Client: The target is an alphaproteobacterial molybdate ABC transporter substrate-binding protein: MVFAFLISLGSSAGFAKNLTYLYAAASTQNVVEAVLKSYNTKSETRFLPVYGATSALARQILDGAPASLFLAANKVWMDRITESNLVRKSKNVFFNRLVLVAPQTSSLKLTENKLSNIHLHLNGGRLAVAEVSAVPAGIYAKQALKNLQVWPKIKDKLAQSTNVRAALALVERDEVPLGIVYHTDSLASPYVKTLLEIPENTHEKIAYPLALLNNKEQPEEALKLFKFFFSEQSRYIFHKHGFKTD

The starting minibinder has 67 residues: RRELTKRERRDLYLEVSYIFGFDDGEFHYLAFSEPEGREYFREYLRARPEFFRRADPSILEIARAFL

Backbone model:
Amino acid sequence: MVFAFLISLGSSAGFAKNLTYLYAAASTQNVVEAVLKSYNTKSETRFLPVYGATSALARQILDGAPASLFLAANKVWMDRITESNLVRKSKNVFFNRLVLVAPQTSSLKLTENKLSNIHLHLNGGRLAVAEVSAVPAGIYAKQALKNLQVWPKIKDKLAQSTNVRAALALVERDEVPLGIVYHTDSLASPYVKTLLEIPENTHEKIAYPLALLNNKEQPEEALKLFKFFFSEQSRYIFHKHGFKTD
Amino acid sequence: RRELTKRERRDLYLEVSYIFGFDDGEFHYLAFSEPEGREYFREYLRARPEFFRRADPSILEIARAFL
Repeated sequence: MVFAFLISLGSSAGFAKNLTYLYAAASTQNVVEAVLKSYNTKSETRFLPVYGATSALARQILDGAPASLFLAANKVWMDRITESNLVRKSKNVFFNRLVLVAPQTSSLKLTENKLSNIHLHLNGGRLAVAEVSAVPAGIYAKQALKNLQVWPKIKDKLAQSTNVRAALALVERDEVPLGIVYHTDSLASPYVKTLLEIPENTHEKIAYPLALLNNKEQPEEALKLFKFFFSEQSRYIFHKHGFKTD
Repeated sequence: RRELTKRERRDLYLEVSYIFGFDDGEFHYLAFSEPEGREYFREYLRARPEFFRRADPSILEIARAFL
């Protein structure tokens, strides 16, 4: 009976060619899994996700990996792929956002019109941010604080960390009264609460581009999944995971 | 050291991003826009000598000019 199993698989040319790959930034894994779960219960085609750092996935695609879709966590690597004529179409599928957070135990309540005065709520403490000159979350936070016209009042009251997870940890441990992190970071922590969303027009968009690639394996099916990422079902999933959509 | 062209800044960023496996967390490309961001990036590279062993030779010339 093992031979019948192996002999049945000996016509492997017949079933090995129905796999289609979505290469997705590791930071999007949870939301991509949710989208694929929703899609696969409604589709005959099976899409297999491949997760990794955006840079590693992009290099694999440049080296000929059989990706049909590519979900990037930054624009620069997507631009590199596009320059190699590997992209059939591309569109930002969802966006992260910045939020003002406090420790879960905080009694502080703020309204949006108080964002230009957040420095008054530090109680002698500091505002946790990622490093503002180079780290993405820190650069976005500085843009926002400048556009909210609070930067001159708060620039000397920052606790800057090497990344946004370290900044979040300061708030989680109640070492600072306030922090600016991604909404997805806040939702992932039971030790912080979101006080306010930072208005998205105060910083550059934190965008996740999705590309339909020139992979010829099942191009009609790849297009269907690409379109599904822009469906109302997917938008609901993105919002539930803390992202915004256009 | 010298000023990098826009193309050289991108090529250096991409190589550093690839070697150290950035997803969306460690350096924004816009860091090159300001002296403080450029200096932070230099300090990052100086602390990580394995970059110079792993990087593409064409990028090493750019990195040395940047540092």

What is the site like?

Consultant: The target offers a hydrophobic patch at V76 and W77, bordered by charged R59, R80 and E83. It also presents polar S27, T54 and S55, and a loop around A134 leading into helical P136 and I139. All structures and binding outcomes here are computed, not measured.

Client: The first design is Y18F+E36R. Binder Y18, in helix 1, lies against target S55, A56, R59 and W77, while E36, in helix 3, grazes target S133.

Consultant: Predicted affinity is lower, and no reliable binding arrangement emerges. Either the lost hydroxyl or the reversed charge could be responsible.

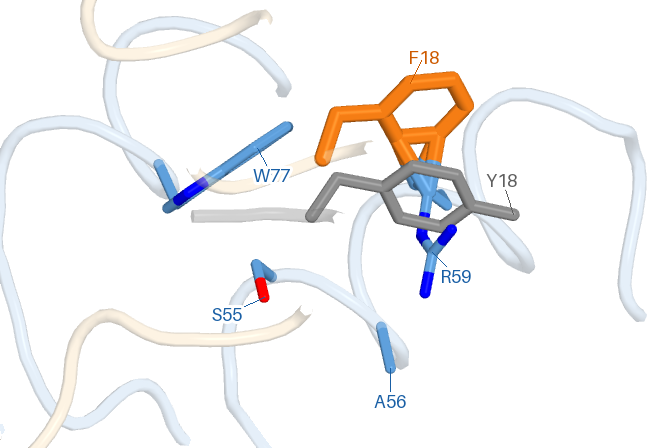
Y18F beside target S55, A56, R59 and W77, with the old side chain gray, the new one orange and target residues blue. Each close-up shows one of several predicted models, with close polar atoms joined by dashes; a bond that most other predictions lack is treated as absent in the text.

Client: What about D23K+H28M, in the binder's loop? D23 hydrogen-bonds to target S27 and T54 and touches A53. H28 bonds backbone to backbone with target A134, contacts P136 and I139, and hydrogen-bonds to Y140.

Consultant: This is expected to be a much weaker binder, with no dependable placement. Lysine probably cannot replace aspartate as a hydrogen-bond acceptor, though methionine may contribute too.

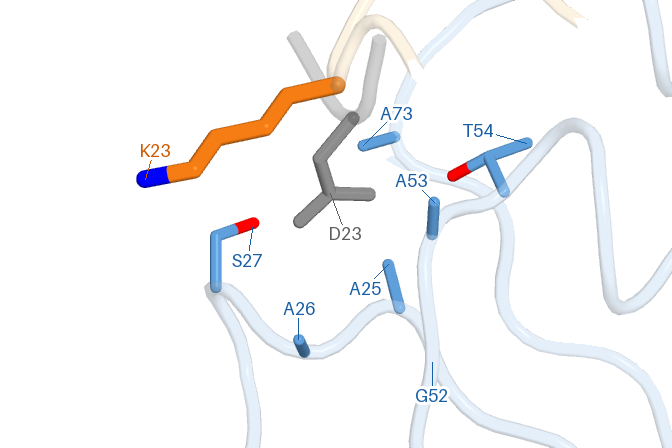
D23K overlaid on the earlier pose, near target S27, A53 and T54.

Client: And D24F+A31L? The binder's loop residue D24 touches target A73, and A31, in helix 2, rests on target A134.

Consultant: The pair is predicted to be very damaging, leaving the complex unresolved. Both replacements add bulk, so crowding is plausible at either position.

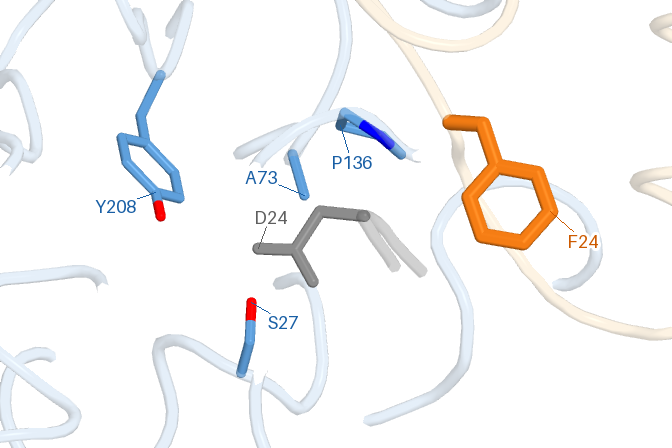
D24F overlaid on the earlier pose, near target A73, P136 and Y208.

Client: How does L14Q+E36H fare? Binder L14, in helix 1, nestles against target V76, W77 and R80, while E36 skims target S133.

Consultant: Predicted affinity is far lower, and the binder's position is uncertain. A polar amide may cover that hydrophobic patch poorly, but L14Q is not tested alone.

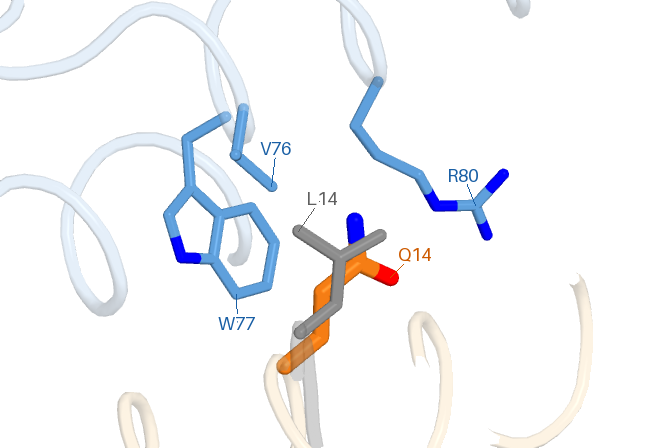
L14Q facing target V76, W77 and R80.

Client: Consider S17Q+H28S. Binder S17, in helix 1, hydrogen-bonds to target W77 and, through its backbone, S55. H28 meets target A134, P136, I139 and Y140.

Consultant: A much weaker binder is expected, with no trustworthy contacts to inspect. Glutamine may be too long for serine's bond to target W77, although this pair cannot separate the two effects.

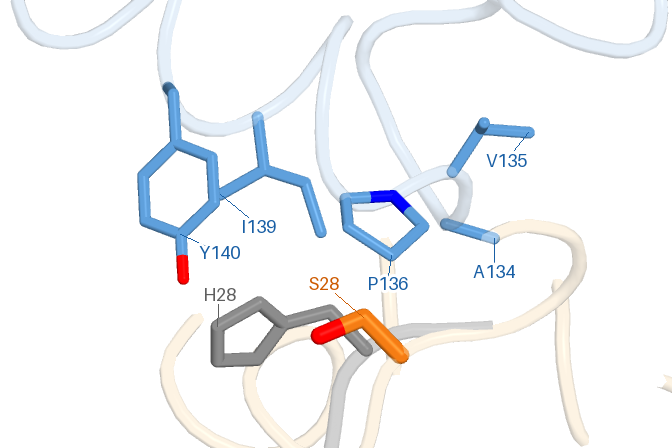
H28S near target A134, P136, I139 and Y140.

Client: What of Y13F+D23G? Binder Y13, in helix 1, leans on target V76, and D23 bonds to target S27 and T54.

Consultant: It is predicted to be damaging, and the binding geometry is unclear. Glycine removes a bonding side chain and may loosen the loop, while the tyrosine hydroxyl could also matter.

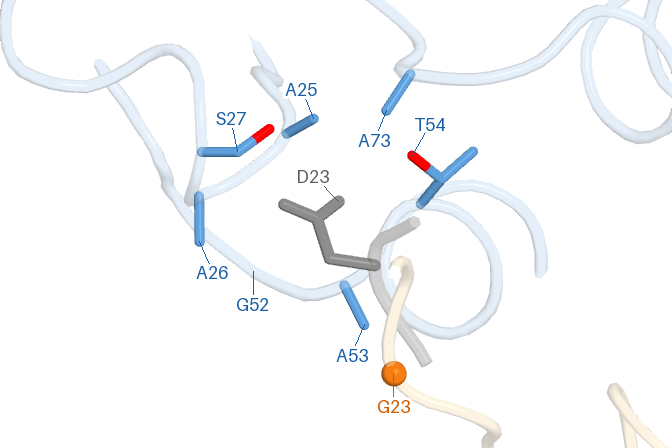
D23G near target S27, A53 and T54.

Client: And D23V alone, at that same contact with target S27, A53 and T54?

Consultant: Predicted affinity is much lower, without a settled pose. This isolates binder position 23. Valine's side chain accepts no hydrogen bonds, which suggests that the target's hydroxyls need a partner like aspartate.

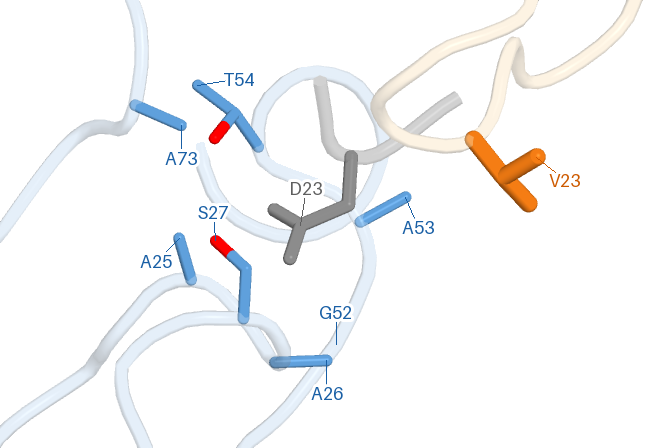
D23V beside target S27, A53 and T54.

Client: Still from the starting sequence, take R10E+F27L. Binder R10, in helix 1, touches target V76 and forms a salt bridge with E83, but lies near positive R80. F27, in the loop, rests on target A134.

Consultant: Predicted affinity is higher, and this becomes the working design. E10 pairs with target R80, though it sits near negative E83, and L27 only brushes target A134 and P136. Binder D11 also gains a salt bridge to R80, binder R7 comes near that like charge, and the binder's E36 backbone bonds to target S133. Better charge matching around R80 is a plausible reason, but F27L may share the credit.

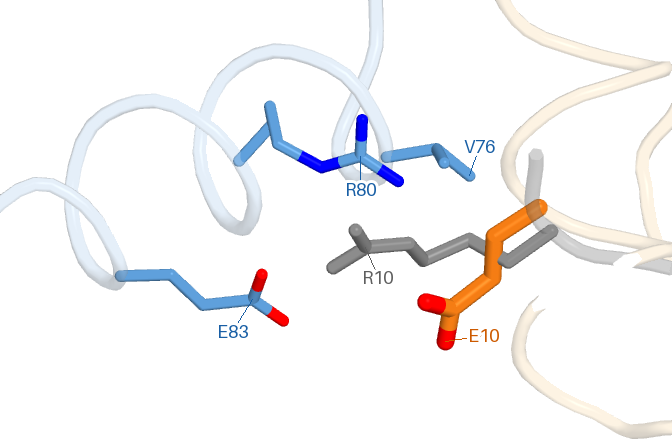
R10E beside target V76, R80 and E83.

Client: What does L30Q do? Binder L30, in helix 2, contacts target I139.

Consultant: It is predicted to be advantageous and joins the working design. Q30 keeps the I139 contact and adds a hydrogen bond to target E204, while binder H28 stops packing against target Y140. Glutamine seems to suit this boundary, offering carbon to the isoleucine and an amide to the glutamate.

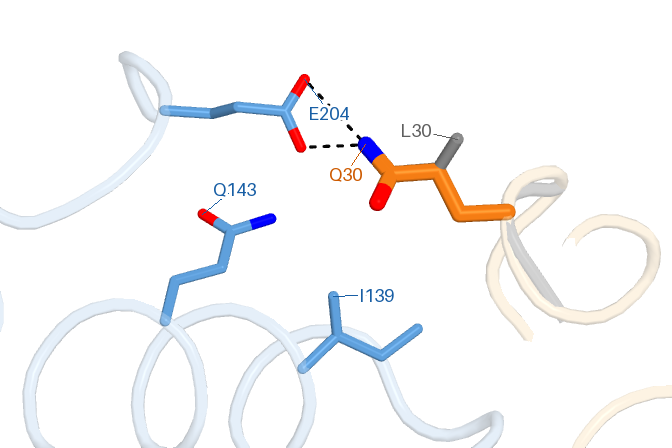
L30Q among target I139, Q143 and E204.

Client: How about A31G, where the binder's alanine sits on target A134?

Consultant: This is expected to be a weaker binder. G31 makes only glancing contact with target S133, A134 and I139, although binder F41 now reaches A134. Losing the methyl probably costs both packing and helix stability.

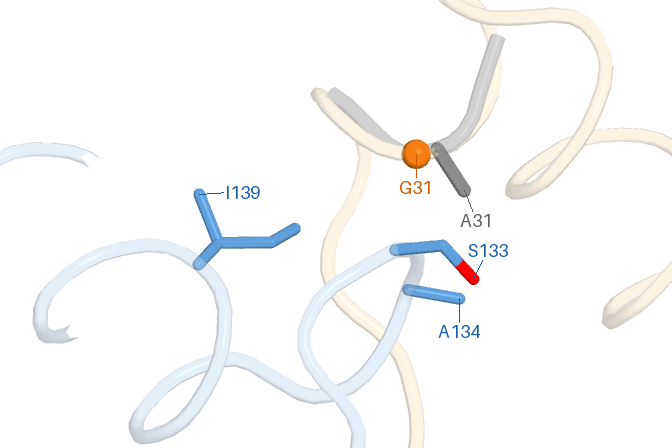
A31G near target S133, A134 and I139.

Client: And Y13S+A31N? Binder Y13 now hydrogen-bonds to target N74 as well as covering V76, and A31 meets target A134.

Consultant: Predicted affinity is far lower, and no convincing complex forms. Serine probably lacks tyrosine's reach, and asparagine may fit alanine's space poorly. Either could explain the drop.

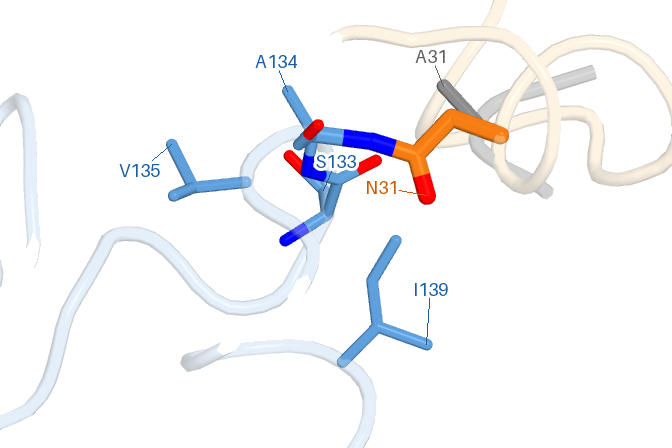
A31N beside target S133, A134, V135 and I139.

Client: What happens with E10Y? In the working design, binder E10 lies near the like charge of target E83.

Consultant: The replacement is predicted to be severely damaging. Y10 contacts target V76, and binder Y18 gains contact with target W77. However, binder D11 loses its salt bridge to target R80, binder R7 no longer sits near R80, and binder H28 loses its bond to target Y140. The added packing apparently cannot repay those lost polar bonds.

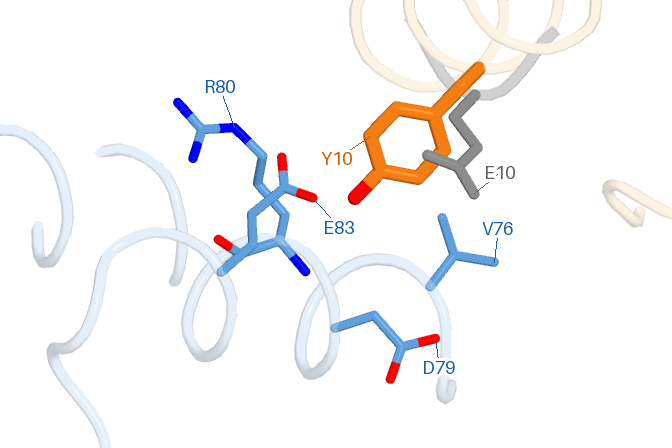
E10Y near target V76, D79, R80 and E83.

Client: Now take S17T+H28S. Binder S17 bonds to target S55 and W77, while H28 bonds to target A134 and Y140 and touches P136 and I139.

Consultant: This is expected to be a stronger binder, and both replacements enter the working design. T17 keeps both hydrogen bonds. S28 retains the backbone bond to target A134 and the P136 contact, giving up I139 and Y140. These contacts do not explain the gain. Since H28S also appears in S17Q+H28S, glutamine looks the likelier problem there, although the surrounding sequence differs.

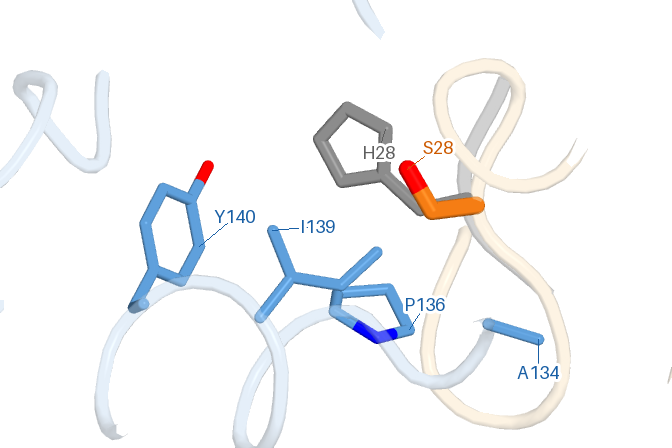
H28S beside target A134, P136, I139 and Y140.

Client: What about D23G+S28A? Binder D23 now hydrogen-bonds to target T54, touches A73 and bonds through its backbone to N74. S28 meets target A134 and P136.

Consultant: Predicted affinity is much lower, with no reliable placement. Losing aspartate's bonds to T54 would fit the other designs that replace D23, though S28A may add to the cost.

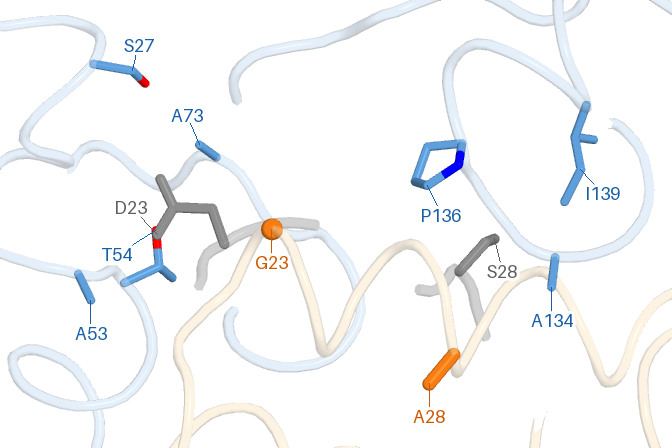
D23G+S28A overlaid on the earlier pose, near target T54, A73, A134 and P136.

Client: How does A31G fare in this working design? Binder A31 still rests on target A134.

Consultant: It is again predicted to be damaging. G31 merely skims target S133, A134 and I139, supporting the idea that the methyl provides useful packing.

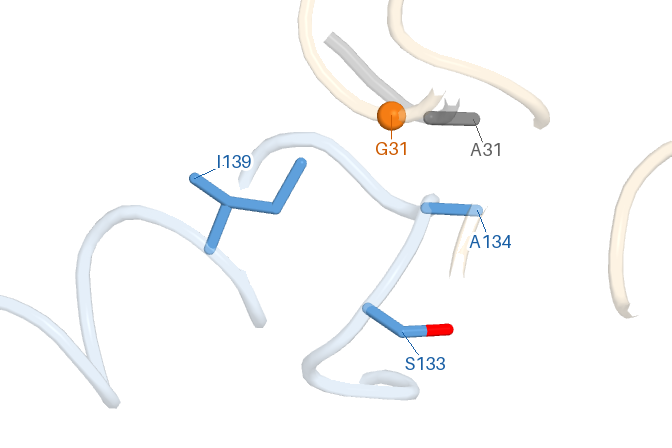
A31G beside target S133, A134 and I139.

Client: And Y13N+A31S? Binder Y13 engages target N74 and V76, and A31 contacts target A134.

Consultant: A far weaker binder is expected, and its pose is uncertain. Removing the aromatic ring or placing a hydroxyl against target A134 could each disturb nonpolar packing.

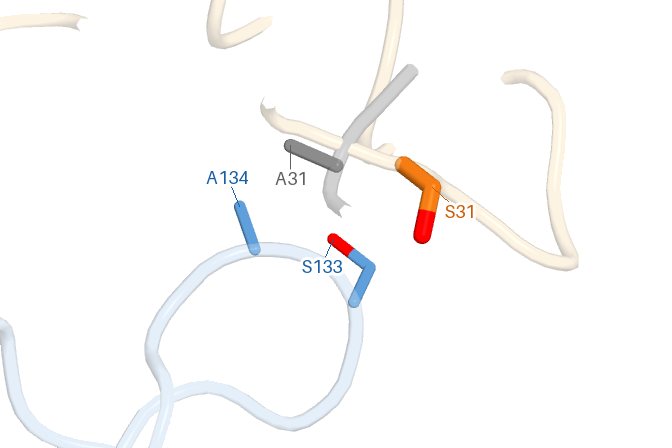
A31S overlaid on the earlier pose, near target S133 and A134.

Client: Which design is best overall?

Consultant: It carries R10E+S17T+F27L+H28S+L30Q, with a confidently modelled interface and much higher predicted affinity than the start: RRELTKREREDLYLEVTYIFGFDDGELSYQAFSEPEGREYFREYLRARPEFFRRADPSILEIARAFL

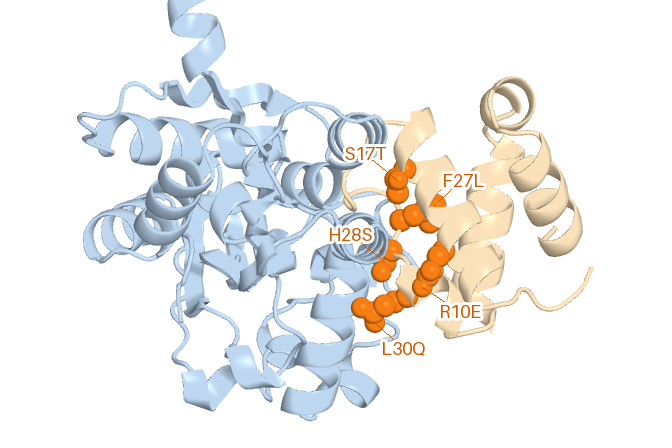
The whole final complex, with the target pale blue, the binder pale orange and side chains that differ from the start as orange spheres.

Client: What does this target want from a binder?

Consultant: Along binder helix 1, the predictions favor aromatic Y13 and hydrophobic L14 over the target's V76 patch, small hydroxyl-bearing T17 at target W77, and Y18 against target S55, A56 and R59. Acidic E10 and D11 pair with target R80, and E15 with target R59.

In the binder's loop, they favor aspartate at 23 for bonding to target T54. Position 28 holds target A134 through its backbone, so serine can serve there, at least alongside T17. In helix 2, they favor glutamine at 30, reaching target E204, and alanine at 31 against target A134.

Single replacements argue against valine at binder position 23, tyrosine at 10 and glycine at 31. Less certainly, because the evidence comes from pairs, the predictions also disfavor lysine or glycine at 23, small polar residues at 13, glutamine at 14 or 17, and extra bulk at 24 or 31.